# Fitting a nanobody to a helical YlbF family regulator

A tyrosine, able to offer both an aromatic face and a hydrogen-bonding hydroxyl, stood out among the helices of the binding site. It belonged to the target, a YlbF family regulator from an Oscillospiraceae bacterium.

Target sequence: MEIMELARELGNMLKKTDVMKRAQAAEAAFQADSALQADISEYNAQQQAISSTEDEAFRTAIKERIDSLYDKIIGYPAYVEYLRANEEVSRLMNDVNEEINFAITGEHSSCGGNCSSCGGCH

Starting nanobody: QVQLVESGGGLVQAGGSLRLSCAASGRTLSDFAVGWFRQAPGKEREIVGAIGSTDDSTYYADSVRGRVTISRDYAQNTVYLQMNSLKPEDTAVYYCAAADRDFTYGHYRQIDFRYWGQGTQVTVSS

Computed backbone of the complex, before any changes:
Amino acid sequence: MEIMELARELGNMLKKTDVMKRAQAAEAAFQADSALQADISEYNAQQQAISSTEDEAFRTAIKERIDSLYDKIIGYPAYVEYLRANEEVSRLMNDVNEEINFAITGEHSSCGGNCSSCGGCH
Amino acid sequence: QVQLVESGGGLVQAGGSLRLSCAASGRTLSDFAVGWFRQAPGKEREIVGAIGSTDDSTYYADSVRGRVTISRDYAQNTVYLQMNSLKPEDTAVYYCAAADRDFTYGHYRQIDFRYWGQGTQVTVSS
Repeated sequence: MEIMELARELGNMLKKTDVMKRAQAAEAAFQADSALQADISEYNAQQQAISSTEDEAFRTAIKERIDSLYDKIIGYPAYVEYLRANEEVSRLMNDVNEEINFAITGEHSSCGGNCSSCGGCH
Repeated sequence: QVQLVESGGGLVQAGGSLRLSCAASGRTLSDFAVGWFRQAPGKEREIVGAIGSTDDSTYYADSVRGRVTISRDYAQNTVYLQMNSLKPEDTAVYYCAAADRDFTYGHYRQIDFRYWGQGTQVTVSS
């Protein structure tokens, strides 16, 4: 079995995990939340506006609105779940990478060089 | 609070190469996922690619895949965007951005990035 064929099969298996299914559901809910998407749309428009505005007073006002929108957006339940689901995807993918590295090297590298409790990163 | 400064922009001929730098002060970039975005005149800001904070995994948009590479220099507290085979369509202001957490294996949205640089102009002449 070719390396790229194995990689595709791994992807198909990952897609079936509860972690990836949660992430897919979180993405759908994120897109379906019209109030959240409206605030994100304005956030994006303000980021576009600040990049073309040279007046210091206008830039300051736009930045204050961007910061306010950011704070509001990160409080939406659909955005919080989107973030949490993606954190779990990151954790899963890190575990997969560690298993691949272990197969290549014969060693686990989970300590990353910053191991206060590990003692065995050397 | 982190401050981001892009550099390395300029005028380059089509087919040429350019390396952009994103230097940070205040905090180490190794704590952040770092994204590169670009905005052409009259267009929405779009992601070019990103590098994760945990394992330096990378994501590239389809429009630039195979022509760009993002890398991290921990000693210099800097992230690079190497762009090759540049096209006039690559003309834009390029921004680096940092996110407090990793976003892997999906689309990186502007809202996912907390801190932004001021941008550096890249112009590709035909």

That tyrosine, target Tyr82, met the nanobody's third complementarity-determining loop, CDR3, while the nanobody framework rested against target Gln47 and Ser51. Numbering runs sequentially along each chain and follows no antibody scheme. Every structure and effect on binding described here came from computation, not experiment. Each candidate was built from the best design so far, the template, and compared with it.

## CDR3 around target Tyr82 and Leu83

The CDR3 swap R101F raised computed binding. Binder Arg101 had lain against target Leu83 and formed a salt bridge with Glu87. Phenylalanine gave up the bridge but stayed on the leucine, plausibly a better match for a nonpolar ring, and binder Phe103 gained contact with target Tyr82 and Asn86. This candidate became the template.

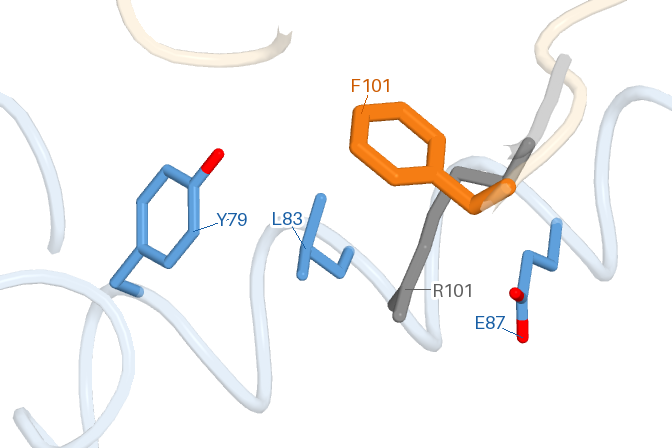
R101F beside target Tyr79, Leu83 and Glu87, with the old side chain gray, the new one orange and target residues blue. These views use one predicted model apiece and draw its polar contacts as dashes; the description keeps to bonds found in a majority of the models.

R109L with Q110A, further along the loop, was inferior by the score. Leucine still touched target Phe30 but lacked the arginine's salt bridge to Glu27 and hydrogen bond to Tyr82. Alanine only grazed target Tyr43, whereas glutamine had bonded to Asn44 and rested on Gln47. Either loss of polar contacts could have mattered, and neither swap was kept.

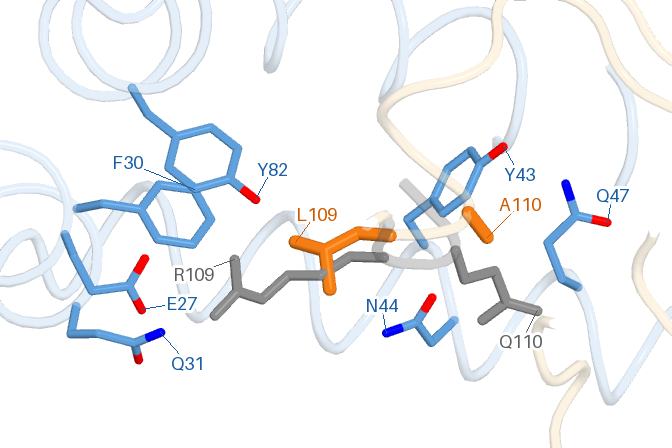
R109L and Q110A with target Glu27, Phe30, Tyr43, Asn44, Gln47 and Tyr82.

Computed binding went down with the CDR3 pair T104L and D112A. Binder position 104 exchanged a backbone hydrogen bond to target Ser90 for packing against it. Binder Asp112 had hydrogen-bonded to target Tyr79 and Tyr82, while alanine scarcely reached Tyr79. The added packing apparently did not repay the lost bonds, and the template stood.

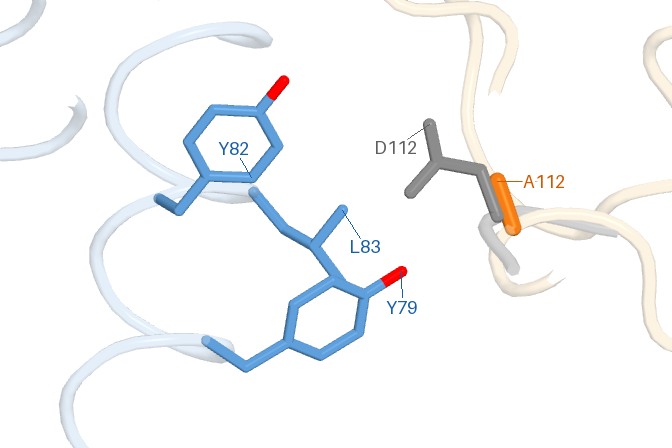
D112A with target Tyr79, Tyr82 and Leu83.

D112I and R114W, near the end of CDR3, were predicted to destabilize the complex severely. They removed the aspartate that bonded to the target tyrosines and an arginine that lay on target Tyr70 and paired with Asp71. The candidate could not be placed reliably on the target, so its new contacts were unknown, and it was dropped.

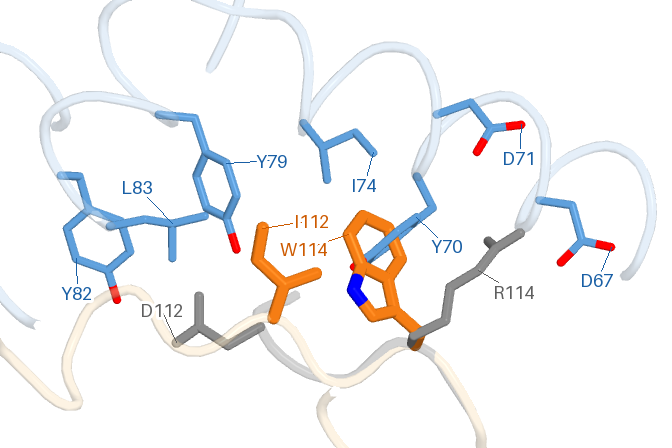
D112I and R114W laid onto the earlier design's pose, with target Asp67, Tyr70, Asp71, Tyr79 and Tyr82.

Combining the reversal F101R with R109G sent computed binding far down, and no trustworthy pose emerged. The pair undid the earlier gain beside target Leu83 and deleted the side chain that reached target Glu27, Phe30 and Tyr82. Glycine may also have loosened the loop, though its share was not isolated. The template kept Phe101 and Arg109.

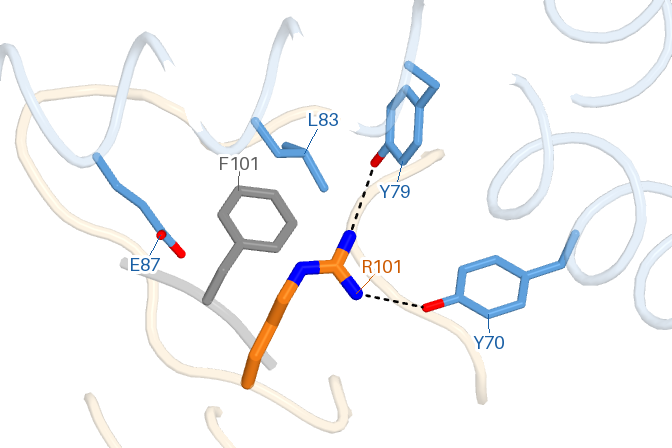
F101R with target Tyr70, Tyr79, Leu83 and Glu87.

The candidate carrying T104S and R109Y was superior by the score. Binder Ser104 preserved the backbone hydrogen bond to target Ser90 and also packed against that residue. Binder Tyr109 replaced the salt bridge with hydrogen bonds to target Glu27 and Gln31, and lay against Glu27, Phe30 and Tyr82. A ring with a polar tip seemed suited to this mixed surface, although the credit belonged to the pair. Both swaps entered the template.

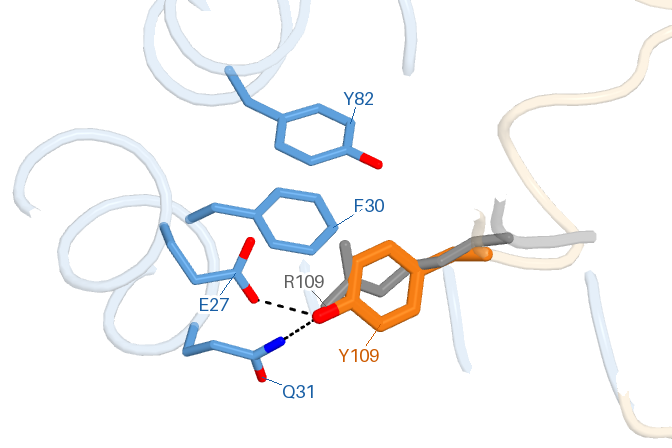
R109Y with target Glu27, Phe30, Gln31 and Tyr82.

F103G, alone, lowered computed binding. This CDR3 ring had covered target Tyr82, Leu83 and Asn86, whereas glycine made no lasting contact. Neighboring binder Ser104 also lost its bond to target Ser90, suggesting that the ring both supplied packing and steadied the loop. Phe103 stayed.

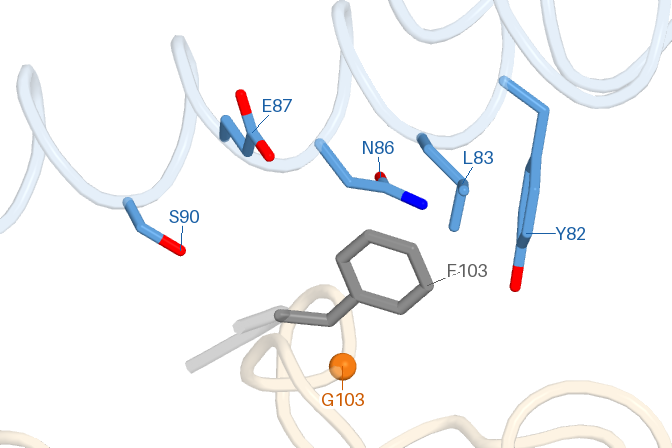
F103G with target Tyr82, Leu83, Asn86, Glu87 and Ser90.

## The surface near target Tyr79

D56G in CDR2, together with D112L in CDR3, was predicted to stabilize the complex. Binder position 56 had no persistent target contact before or after. Binder Leu112 surrendered the aspartate's side-chain hydrogen bonds and settled against target Tyr43, Tyr70 and Ile73, bonding to Tyr79 through its backbone. Covering this hydrophobic patch was the likelier source of the gain, but an indirect effect of Gly56 could not be excluded.

Both swaps were carried forward, and the pose shifted with them. Binder Arg45 now engaged target Gln48, binder Asp100 bonded to target Tyr70, and binder Phe103 left target Tyr82. In this template, binder Tyr109 lay against target Tyr82, Leu83 and Asn86.

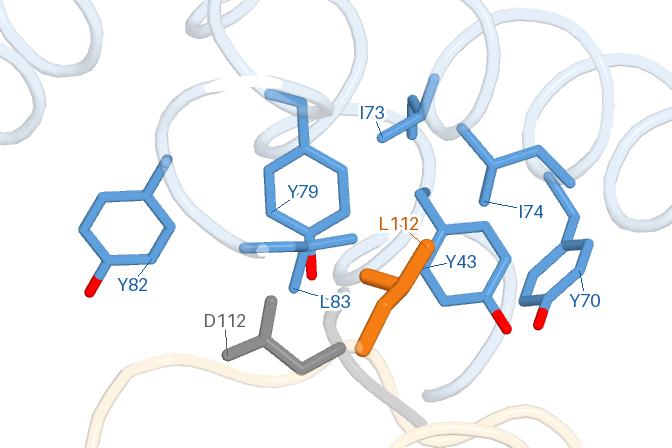
D112L with target Tyr43, Tyr70, Ile73, Tyr79 and Tyr82.

With L112T, computed binding fell sharply. The shorter, more polar threonine lost the leucine's packing on target Tyr43, Tyr70 and Ile73 and merely brushed Tyr79. The nanobody moved, and its framework residues Gln39 and Arg45 let go of target Gln48. This single swap showed that Leu112 mattered in its own right, and the leucine was retained.

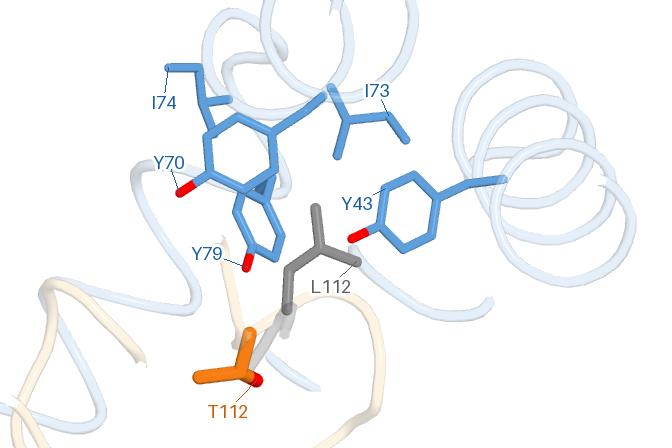
L112T with target Tyr43, Tyr70, Ile73, Ile74 and Tyr79.

## The middle of CDR3 along target Asn86 and Ser90

S104T with H107N was far inferior by the score. Binder position 104 moved from target Ser90 to Asn86. Binder His107 had bonded to target Asn86 and packed against it and Val89, but asparagine turned to Glu27 and Tyr82. As the pose shifted, binder Tyr105 and Tyr109 also lost packing along that target helix. The new hydrogen bonds apparently could not compensate, and both swaps were discarded.

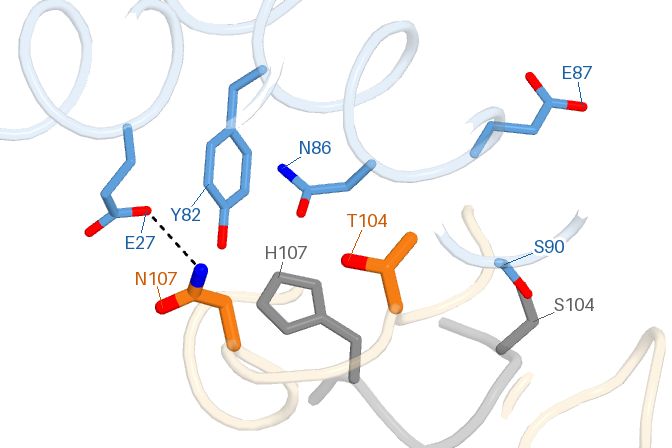
S104T and H107N with target Glu27, Tyr82, Asn86 and Ser90, the old binder laid onto the new pose.

S104F and F113L together drove computed binding steeply down. Binder Phe104 lay on target Tyr82 and Asn86 instead of bonding to Ser90, while binder position 113 kept its backbone bond to target Tyr43. Framework bonds to target Gln48 disappeared, as did the contact between binder Tyr105 and target Asn94. The bulky new ring may have displaced the loop, though Leu113 could also have altered its shape. The template was unchanged.

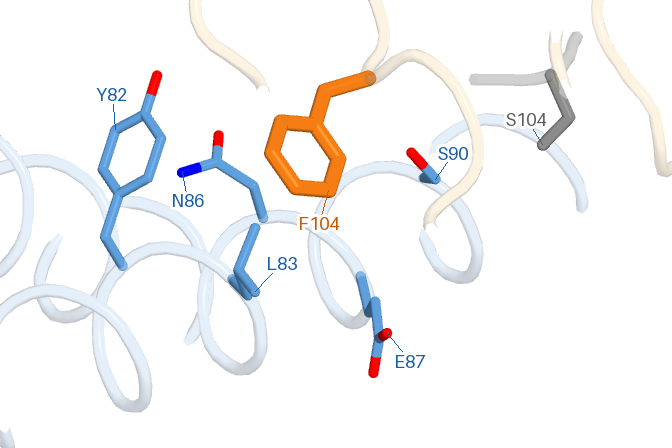
S104F with target Tyr82, Asn86 and Ser90, the old binder superimposed on the new pose.

Y105L plus the reversal Y109R was predicted to destabilize the complex greatly. Binder Tyr105 had rested on target Ser90 and Asn94, whereas leucine reached Met20 and Val89. Binder Arg109 recovered its old target partners, Glu27, Phe30 and Tyr82, and the framework slid from target Gln48 toward Gln47. A restored salt bridge thus did not guarantee a better interface, and the template kept both tyrosines.

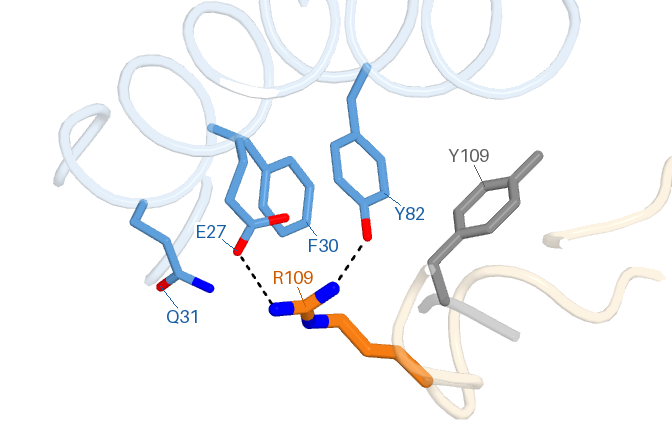
Y109R with target Glu27, Phe30, Gln31 and Tyr82, the old binder laid onto the new pose.

The candidate with S104D and Y105T was much inferior by the score and was set aside. Binder Asp104 hardly met target Ser90, to which the serine's backbone had bonded. Binder Thr105 sat on target Asn86 rather than Ser90 and Asn94, and the shifted framework again lost contacts with target Gln48. Either the new charge or the missing ring might have been responsible.

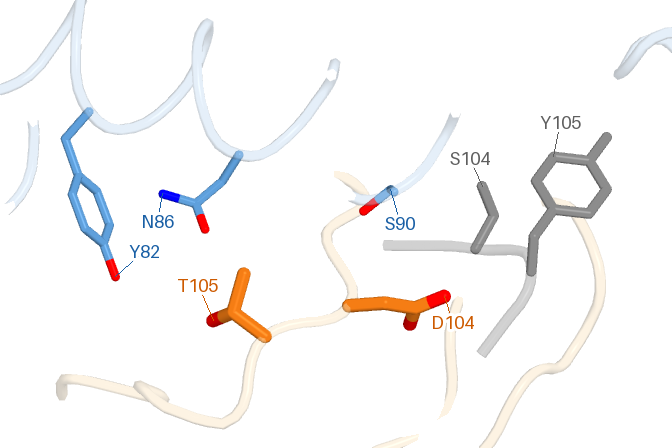
S104D and Y105T with target Tyr82, Asn86 and Ser90, the old binder overlaid on the new pose.

Y105T by itself caused a large drop in computed binding. Threonine hydrogen-bonded to target Asn86 in place of the tyrosine's packing on Ser90 and Asn94, and the nanobody adopted a different pose. This swap therefore needed no help from Asp104 to do harm. The long aromatic side chain, which was retained, probably held the loop in register along the helix.

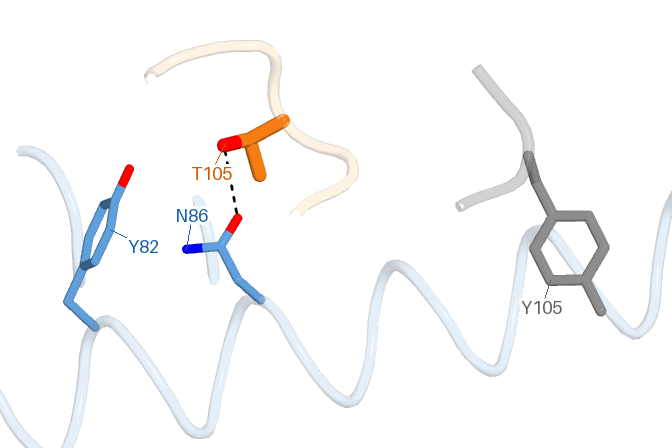
Y105T with target Tyr82 and Asn86, the old binder laid onto the new pose.

## CDR3 against the target's aromatic residues

L112Y was predicted to destabilize the complex strongly. No dependable pose was found, so no new contacts could explain the result. Tyrosine may have been too large for the space among target Tyr43, Tyr70 and Ile73 that leucine occupied. Taken with the threonine result, this suggested a need for a particular size and shape, and Leu112 remained.

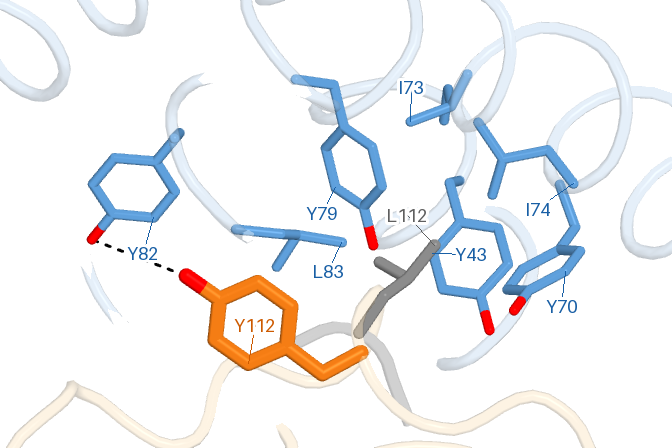
L112Y with target Tyr43, Tyr70, Ile73 and Tyr79.

When Y105V was combined with Q110Y, computed binding went far down. Binder Val105 lost the tyrosine's hold on target Ser90 and Asn94 and found no steady partner. Binder Tyr110 kept the glutamine's packing on target Phe30 and Tyr82 and spread onto Tyr79, Leu83 and Asn86, but binder His107 lost Asn86 as the pose shifted. The loss of Tyr105 could account for the decline, leaving the effect of Q110Y alone unknown. Neither swap was adopted.

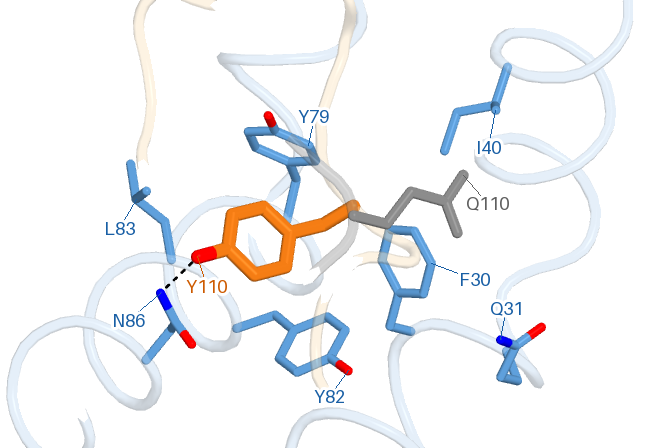
Q110Y with target Phe30, Tyr79, Tyr82, Leu83 and Asn86.

## The whole interface

The best design carried D56G, R101F, T104S, R109Y and D112L. It was far superior to the starting nanobody by the score, and its interface was predicted with confidence.

Final nanobody: QVQLVESGGGLVQAGGSLRLSCAASGRTLSDFAVGWFRQAPGKEREIVGAIGSTDGSTYYADSVRGRVTISRDYAQNTVYLQMNSLKPEDTAVYYCAAADFDFSYGHYYQILFRYWGQGTQVTVSS

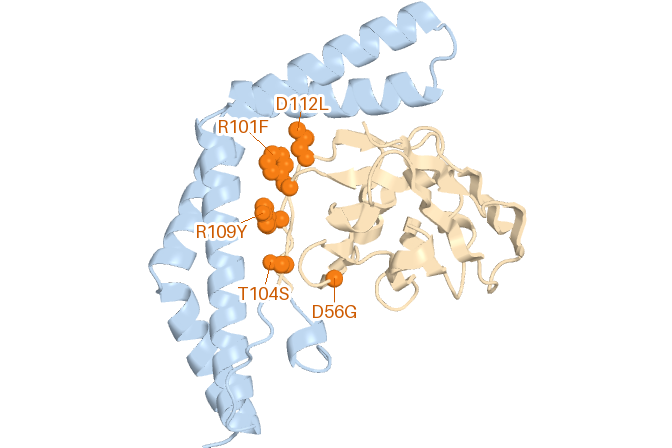
The final complex, with the target pale blue, the binder pale orange and side chains that differ from the start as orange spheres.

The predictions favored a CDR3 that laid nonpolar and aromatic side chains across the target helices. Single swaps gave the clearest support to binder Leu112 among target Tyr43, Tyr70 and Ile73, binder Tyr105 along target Ser90 and Asn94, and binder Phe101, which ended on target Ile74 and Leu83. Binder Phe103 was preferred to glycine in an earlier pose, although it was not among the final contacts.

Paired swaps gave less direct support to a small serine at binder position 104, histidine at 107, tyrosine at 109 and glutamine at 110, which together followed the target helix from Tyr79 to Ser90. The nanobody's polar framework residues Gln39, Glu44 and Arg45 bonded to target Gln48 but were never varied.

The predictions argued against shortening binder Tyr105, replacing Leu112 with a small polar or large aromatic residue and, less certainly, adding bulk or charge at position 104. They favored keeping CDR3 on target Ser90 and Asn94 and the framework on target Gln48, even over alternatives that offered new hydrogen bonds or a salt bridge.